# A minibinder around a glycosylase loop tyrosine

A tyrosine in a loop of the target, a putative bacterial 3-methyladenine DNA glycosylase, lay at the heart of this site, with side chains from several parts of a 90-residue minibinder gathered around it. Every structure and effect on binding described here was computed, not measured.

Target: MSRDQPRPLSRRFFATDPETLARKLLGCTLARTLPDGSRLAGTIVETEAYLGVRDTSSHTYGGRRTERVASMWARPGTLYVYFTYGMHFCMNISAGSEGVPVAVLLRAIEPTEGLDLLRAHRTGPKPRKKPLTDRDLCSGPARLCQALAIGRPHDGLDLTAGPVPELGALVIERRKTSPIADDQIAVGPRVGLSGNDEWTHAPLRFAIAGSPYTSRPRLKTGLGDGV

Starting binder: MKKYIARLGYLDGGKFKVKEVEFETVDELMKILVKFLTKFMDEDELIDYLASFPGLTMEQIKEKLNKNNKKYLGDDPDYAESFIQIKKIK

Structure prediction before any mutation:
């Protein structure tokens, strides 16, 4: 057993309110083990919090509890994967406690390991005139799922557990560096909301300030007070 | 002339809604998708999404989206999903 091997975060880490979890995840390593044992990894740079039954922008608003959103209702550290607009997957981590359907959307990572394979997943079978840059590999929630080869079969995956046959693993690894300080976190509205209520503009998107690996449009430096 | 309907499912103010737009051509569909998806995707993901369609006929686009919908959303995408579905008007 290597002393340098990162440890997966425990369920206790995920068992907190979604806003706290969304901030704490910044700077942690998201690590994917493919079914063949290959490792892909990167630093989480952008997240969004979804506050469950009160949040008109959440899939669980009003207590919605269908088979398709069951993973949000599960114990904390459960992956919720949904399909959107006919082509894209997005993945979320359940937070809080079992039966409390709050979650954090993973929006972007800075890739650090397995970049050639991340690029291959993002490129697909059709050649590109220009290779994707490292910045373009995982700079958005759909891009992230594509890069990590995450889709519907991974819905319900336990982020505290080791590899599952045919699916592999997805874990958050213990940070080797200090937590990201609050004054280094940019805060603003969540992306892709069409309503016009307080939740549409709620300051529930979090990013490492200044990172070029976040999705666009980027959060402005100095919005860390949640305005 | 034959027409198509784009059915556009989205979450708005806590409710899943469907907008329907009639159209004729691939170019018209692309304009519909840009107008609709700009509200729901960051800039880079919208570019990625739209890059899936160049070179396809309307029937190929329809089949692509409907196949994905059947695989991942089942027979009734109206009830809890954000989706895009293309139907041909008789």
């Amino acid at each position: 057993m290597s002393r340098d091997q990162p440890r997966p975060l425990s369920r206790r880490f995920f068992a907190t309110d979604p806003e706290t979890l969304a901030r704490k995840l910044l700077g942690c390593t998201l690590a994917r083990t493919l079914p063949d044992g290959s490792r892909l990894a990167g630093t989480i740079v952008e997240t969004e919090a979804y506050l469950g039954v009160r949040d008109t922008s959440s899939h669980t608003y009003g207590g919605r509890r269908t088979e398709r959103v069951a993973s949000m209702w599960a114990r904390p550290g459960t992956l919720y994967v949904y399909f959107t607009y006919g082509m894209h997957f997005c993945m979320n981590i359940s937070a809080g406690s079992e039966g409390v359907p709050v979650a954090v959307l993973l929006r972007a990572i800075e890739p650090t390991e397995g970049l050639d394979l991340l690029r291959a997943h993002r490129t697909g079978p059709k050649p590109r005139k220009k290779p994707l840059t490292d910045r373009d590999l995982c700079s958005g929630p759909a891009r992230l799922c594509q890069a990590l080869a995450i889709g519907r079969p991974h819905d319900g995956l336990d982020l505290t557990a080791g590899p599952v046959p045919e699916l592999g693993a997805l874990v958050i690894e213990r940070r080797k560096t200090s937590p990201i300080a609050d004054d280094q976190i940019a805060v603003g509205p969540r992306v892709g909301l069409s309503g016009n209520d307080e939740w549409t503009h709620a300051p529930l998107r979090f990013a490492i300030a200044g990172s070029p690996y976040t999705s666009r449009p980027r959060l402005k430096t100095g919005l860390g007070d949640g305005v | 002339m034959k027409k198509y309907i784009a059915r556009l499912g989205y979450l708005d103010g806590g409710k899943f809604k469907v907008k329907e737009v009639e159209f004729e051509t691939v170019d018209e569909l692309m304009k519909i998708l840009v107008k609709f998806l700009t509200k729901f995707m960051d800039e880079d993901e919208l570019i990625d999404y739209l890059a899936s369609f160049p070179g396809l006929t309307m029937e190929q686009i329809k089949e692509k989206l409907n196949k994905n919908n059947k695989k991942y959303l089942g027979d009734d995408p109206d009830y809890a999903e954000s989706f895009i579905q293309i139907k041909k008007i008789k």

That tyrosine was target Y85, met by binder F36, L37, F40, M41, Y49, S82 and I84. Nearby, acidic binder residues faced target R107, R122, R143 and R216. Each variant was built on and compared with the incumbent, the best design so far. Swaps always refer to the binder.

## The central tyrosine and the neighbouring loop

Y49->F/E81->K was expected to reduce affinity sharply. In helix 2, Y49 had rested against target Y85, M87 and H88 and hydrogen-bonded to the Y85 backbone, while loop residue E81 only grazed target R68. The variant had no reliable pose. Phenylalanine lacks the bonding hydroxyl and lysine could repel the arginine, so either might have been responsible.

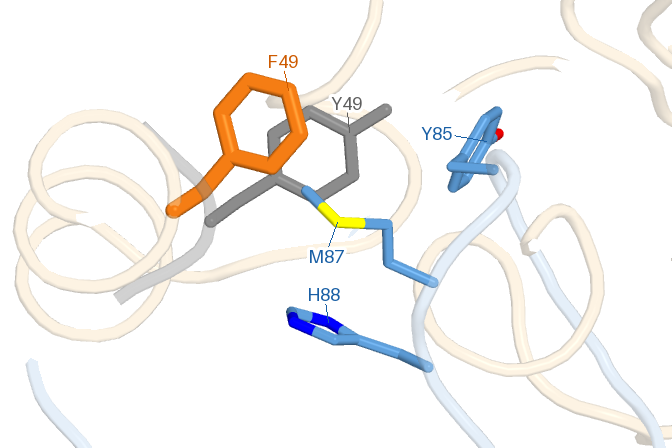
Y49->F laid onto the earlier pose near target Y85, M87 and H88, with the old side chain gray, the new one orange and target residues blue. Each close-up shows one of several predicted models, with close polar atoms joined by dashes; the text goes by what most predictions agree on, which may be fewer bonds.

Y10->A/L73->Q was expected to enhance affinity, and became the incumbent. Y10, in strand 1, had hardly reached target Y85 and S194, and alanine still brushed Y85. Loop residue Q73 lay against target F83 as leucine had. The clearer changes were elsewhere: binder D78 engaged target T66 and R68, and the A80 backbone bonded to target H59, although binder F16 left target R64. Resettling of the loop around D78 may explain the gain, but neither swap could be credited alone.

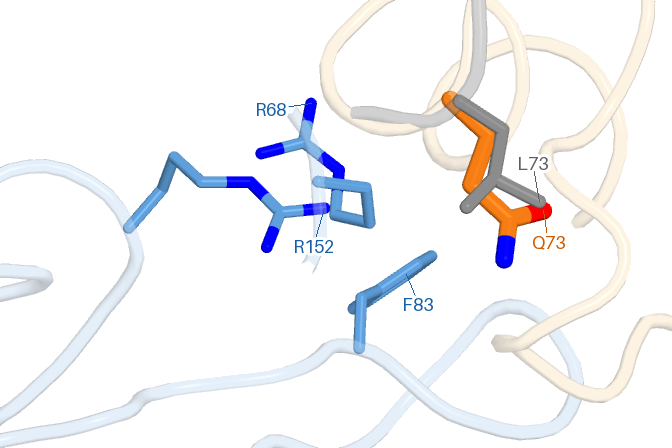
L73->Q with target R68, F83 and R152.

With D78->N/E81->L, a large drop in affinity was expected. In the new incumbent, these loop acids formed salt bridges, D78 to target R64 and E81 to target R68 and R152. E81 also lay against target Y82 and F83 and bonded to the F83 backbone. Neither neutral replacement held a steady contact and the pose shifted, suggesting that the charges had anchored the loop.

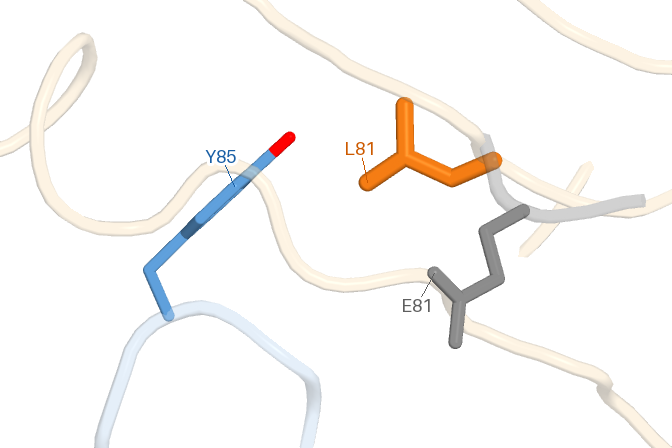
E81->L near target Y85, with the old binder laid onto the new pose.

F40->Y/Q73->V was also expected to reduce affinity greatly. F40, in helix 1, had leaned on target Y85, and Q73 on target F83. No dependable pose emerged. Valine is shorter than glutamine and branches near the backbone, which might have disturbed the loop, but its effect was not separated from that of the added hydroxyl.

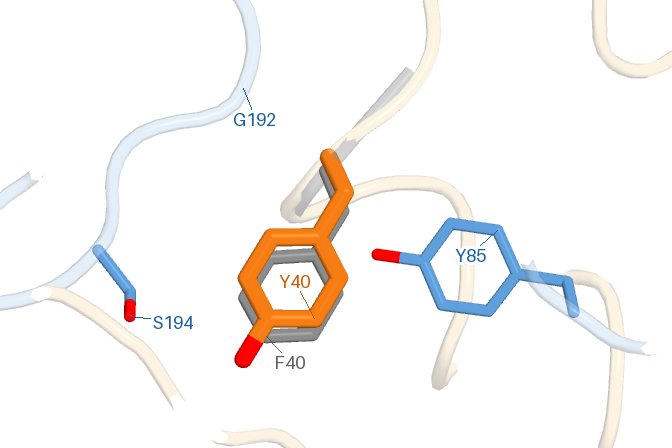
F40->Y laid onto the earlier pose near target Y85, G192 and S194.

D78->E/E81->G brought a steep expected loss of affinity. E78 retained its charge but made only a backbone hydrogen bond to target R64, losing the salt bridge and the contacts with T66 and R68. Glycine merely skimmed the surface that E81 had gripped. An acid at 78 was apparently not enough to hold this loop without the glutamate at 81.

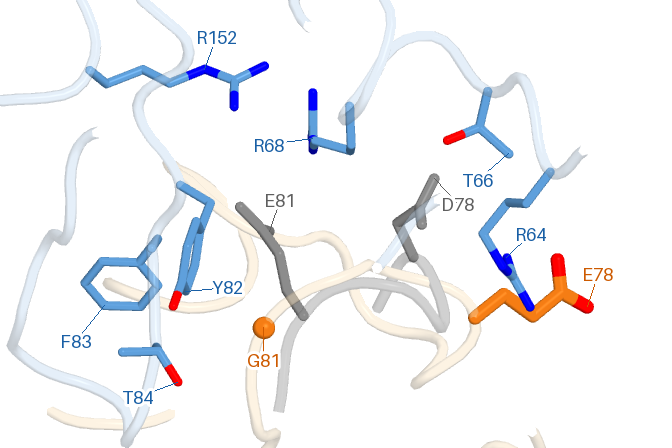
D78->E and E81->G with target R64, T66, R68, Y82, F83 and R152.

For F40->Y/E81->G, affinity was expected to fall far below the incumbent's. The model could not place the binder with confidence. Besides altering the ring beside target Y85, this variant again removed the carboxylate that bridged target R68 and R152, a plausible cause of the loss.

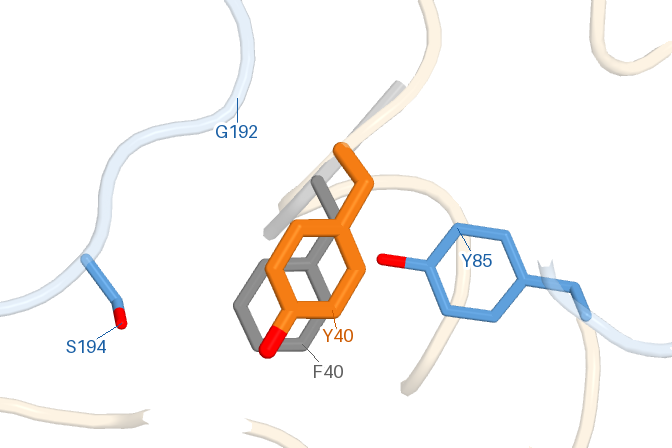
F40->Y laid onto the earlier pose beside target Y85, G192 and S194.

## The hydrophobic patch and the strand turn

F53->N/F83->I was expected to weaken binding severely. F53, in helix 2, had covered target M87, whereas binder F83, in strand 3, scarcely reached target Y85. No credible pose remained. A small polar amide is a poor partner for methionine, though losing either aromatic ring could also have unsettled the binder's own core.

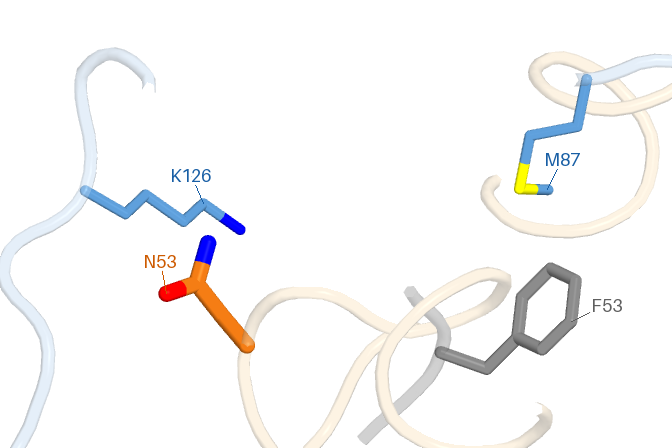
F53->N laid onto the earlier pose near target M87 and K126.

A marked reduction in affinity was expected from G14->Q/N68->H. G14, in the turn after strand 1, had made a backbone-to-backbone hydrogen bond with target T56. N68, in helix 3, had touched target F83 and bonded to the G86 backbone. The variant's pose was uncertain. The turn may need glycine's flexibility, or histidine may not reproduce the amide's hydrogen bond.

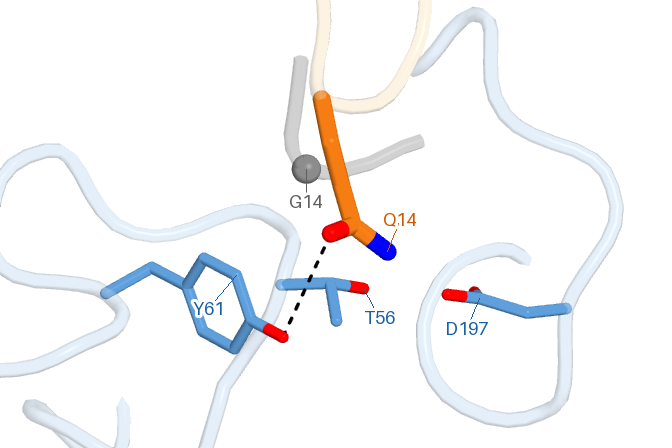
G14->Q with target T56, Y61 and D197.

M41->N/Y72->I was expected to cost a great deal of affinity. Loop residue 41 still touched target Y85 as asparagine, and added M87. In helix 3, however, Y72 had spanned target F83, F89 and R152, while isoleucine reached only R68. Binder Y49 also lost its hold on target Y85. A broad aromatic ring probably suited the surface at 72 better than a short branched chain.

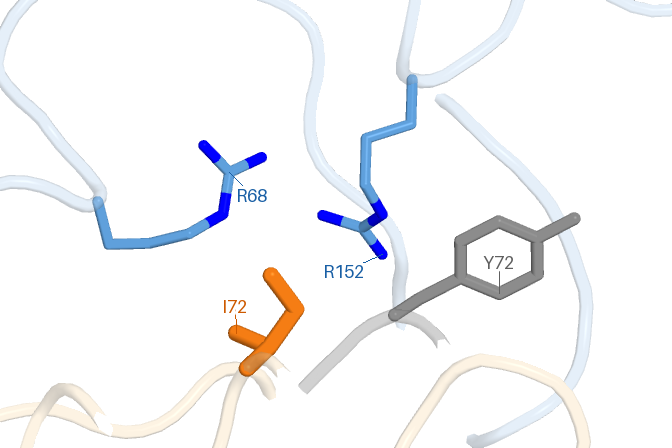
Y72->I near target R68 and R152, with the old binder laid onto the new pose.

G13->S/F40->Y was expected to enhance affinity and was carried forward as the incumbent. In the turn, G13 had grazed only target T56, while serine also brushed G195, N196, D197 and T200. Y40 eased away from target Y85, lightly touching it along with G192 and S194. Elsewhere, binder E43 settled against target R216 and P217, and E45 against G140. Such light contacts at the swapped positions did not clearly explain the gain. Still, Y40 was evidently acceptable here, which cast suspicion on its earlier partners, V73 and G81.

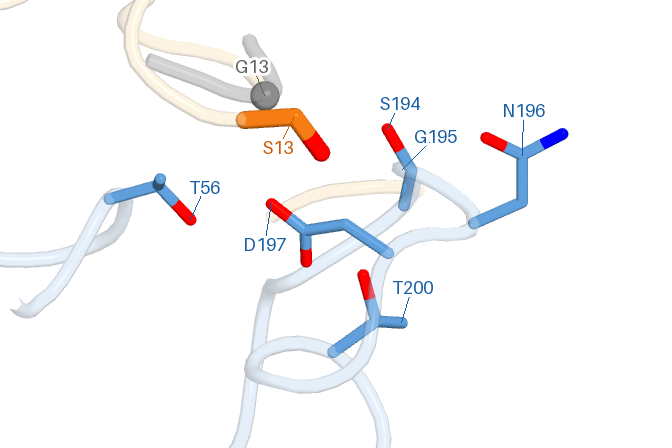
G13->S with target T56, S194, G195, N196, D197 and T200.

## The basic surfaces and the strand edge

E45->T/Y72->K was expected to reduce affinity substantially. E45, in helix 2, had lain along target G140 through R143 and bonded to the backbone of A142 and R143. That stretch begins a helix, where exposed amide groups typically welcome a carboxylate. Threonine made only faint contact with target H88 and A142. K72 found no steady partner, perhaps repelled by target R152, and binder L65 and N68 lost their contacts with target G86.

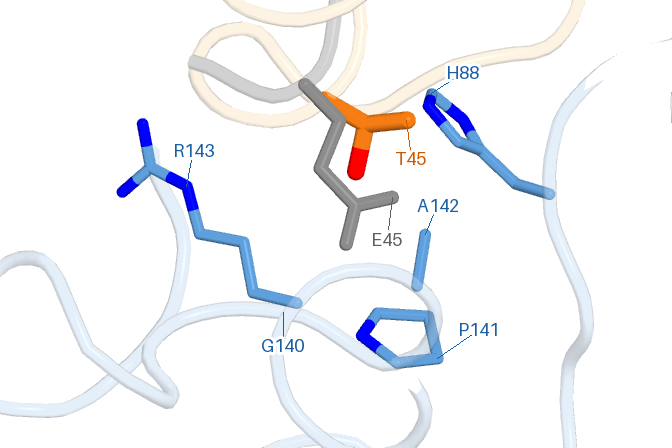
E45->T with target H88, G140, P141, A142 and R143.

Affinity was expected to decline with L11->F/F83->Y. In strand 1, F11 sat against target S57 just as leucine had, and binder Y83 remained at the fringe of target Y85. Farther away, binder E45 gained a hydrogen bond to target H88 but lost G140, P141 and its bond to the A142 backbone. The larger side chains may have nudged the binder without adding useful contact.

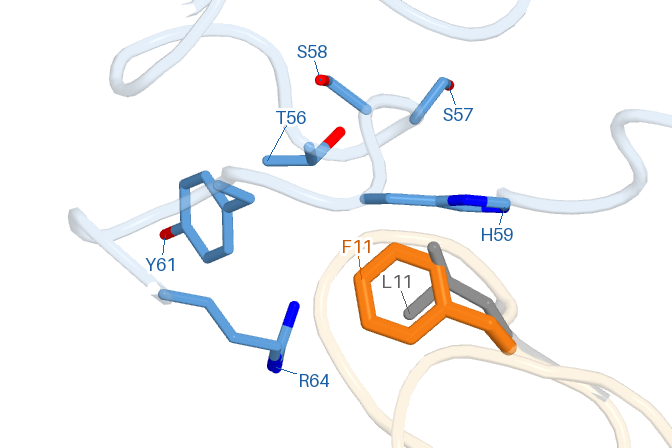
L11->F with target T56, S57, S58, H59, Y61 and R64.

L11->F/E81->M was expected to reduce affinity drastically. No trustworthy pose showed whether F11 stayed beside target S57. Methionine approximates glutamate's length but cannot form its salt bridges with target R68 and R152. Since the previous F11 variant had suffered less, the missing charge was the likelier main cause.

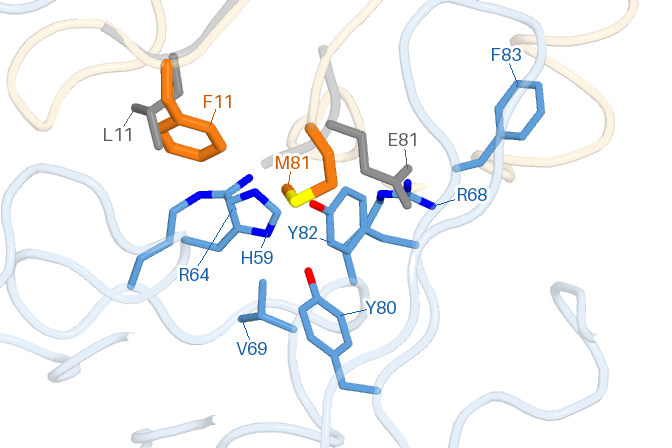
E81->M and L11->F with target H59, R64, R68, Y80, Y82 and F83.

The pair L11->F/Y79->E was expected to lower affinity. F11 moved from target S57 to S58. Loop residue Y79 had barely met target R64, and glutamate there formed a salt bridge with R68. Meanwhile, binder D12 lost its bond to the target G195 backbone, and E45 again loosened, giving up G140 and the R143 backbone. The new salt bridge apparently did not offset these losses.

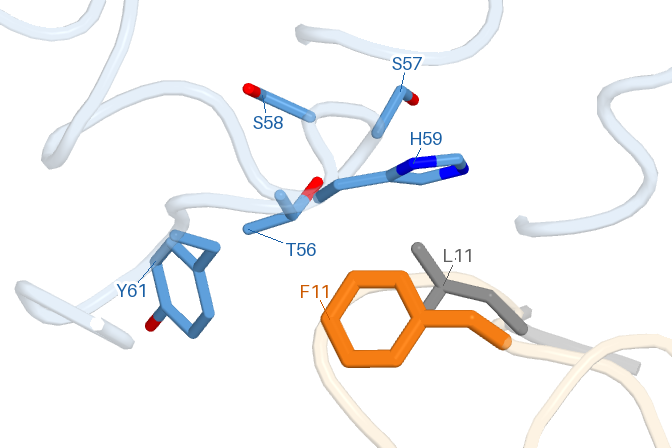
L11->F with target T56, S57, S58, H59 and Y61.

D48->Q/L65->D was expected to cut affinity heavily. D48, in helix 2, had paired with target R122 and R143, and L65, in helix 3, had rested on target G86. The complex was not confidently modelled. Neutralising the acid and putting a charge in a nonpolar contact were both plausible causes.

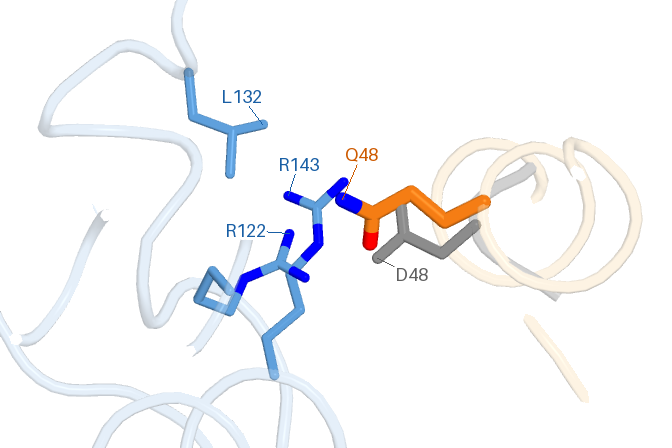
D48->Q laid onto the earlier pose near target R122, L132 and R143.

For D44->W/D48->R, the expected reduction in affinity was large. D44, one turn from D48 on helix 2, had formed salt bridges with target R135, R143 and R216. No convincing pose survived the swaps. A bulky neutral ring and a positive charge probably clashed with an arginine cluster that the aspartates had complemented.

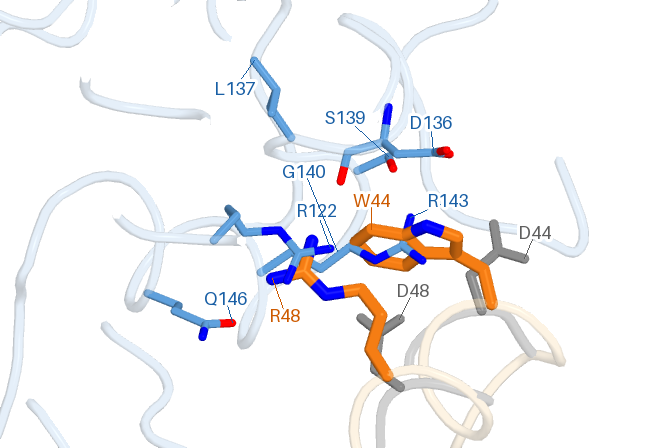
D44->W and D48->R laid onto the earlier pose near target R122, D136, G140, R143 and Q146.

## The whole interface

The best design carried Y10->A/G13->S/F40->Y/L73->Q. It had a confidently modelled interface and was expected to bind far more strongly than the starting binder.

Final binder: MKKYIARLGALDSGKFKVKEVEFETVDELMKILVKFLTKYMDEDELIDYLASFPGLTMEQIKEKLNKNNKKYQGDDPDYAESFIQIKKIK

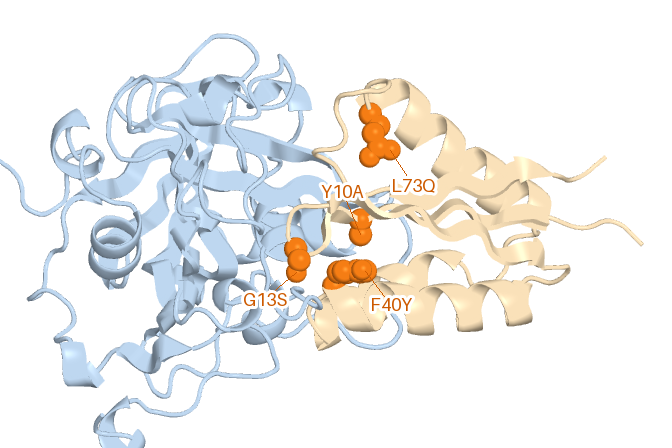
The final complex, with the target pale blue, the binder pale orange and side chains that differ from the start as orange spheres.

Because swaps came in pairs, preferences at single positions remained inferences. The predictions favored a nonpolar centre, with binder F36, L37, M41, Y49 and I84 around target Y85, F53 on target M87 and L65 on target G86. They also favored an aromatic Y72 against target F83, F89 and R152, and backbone-directed hydrogen bonds from binder G14, Y49 and N68.

On either side, the predictions favored acids. Binder D42, D44 and D48 met the target arginines along one flank, with E45 reaching the backbone of target A142 and R143. On the other, D78 met target T66 and R68, and E81 bridged R68 and R152. Every variant that replaced E81 was expected to bind much more weakly.

The changes to avoid, by these predictions, were neutral or positive residues at 44, 45, 48 and 81, loss of the rings at 53 and 72, and phenylalanine at 11. The accepted swaps fell at the margins of the interface or traded a side chain for a more polar one, leaving the acidic anchors in place.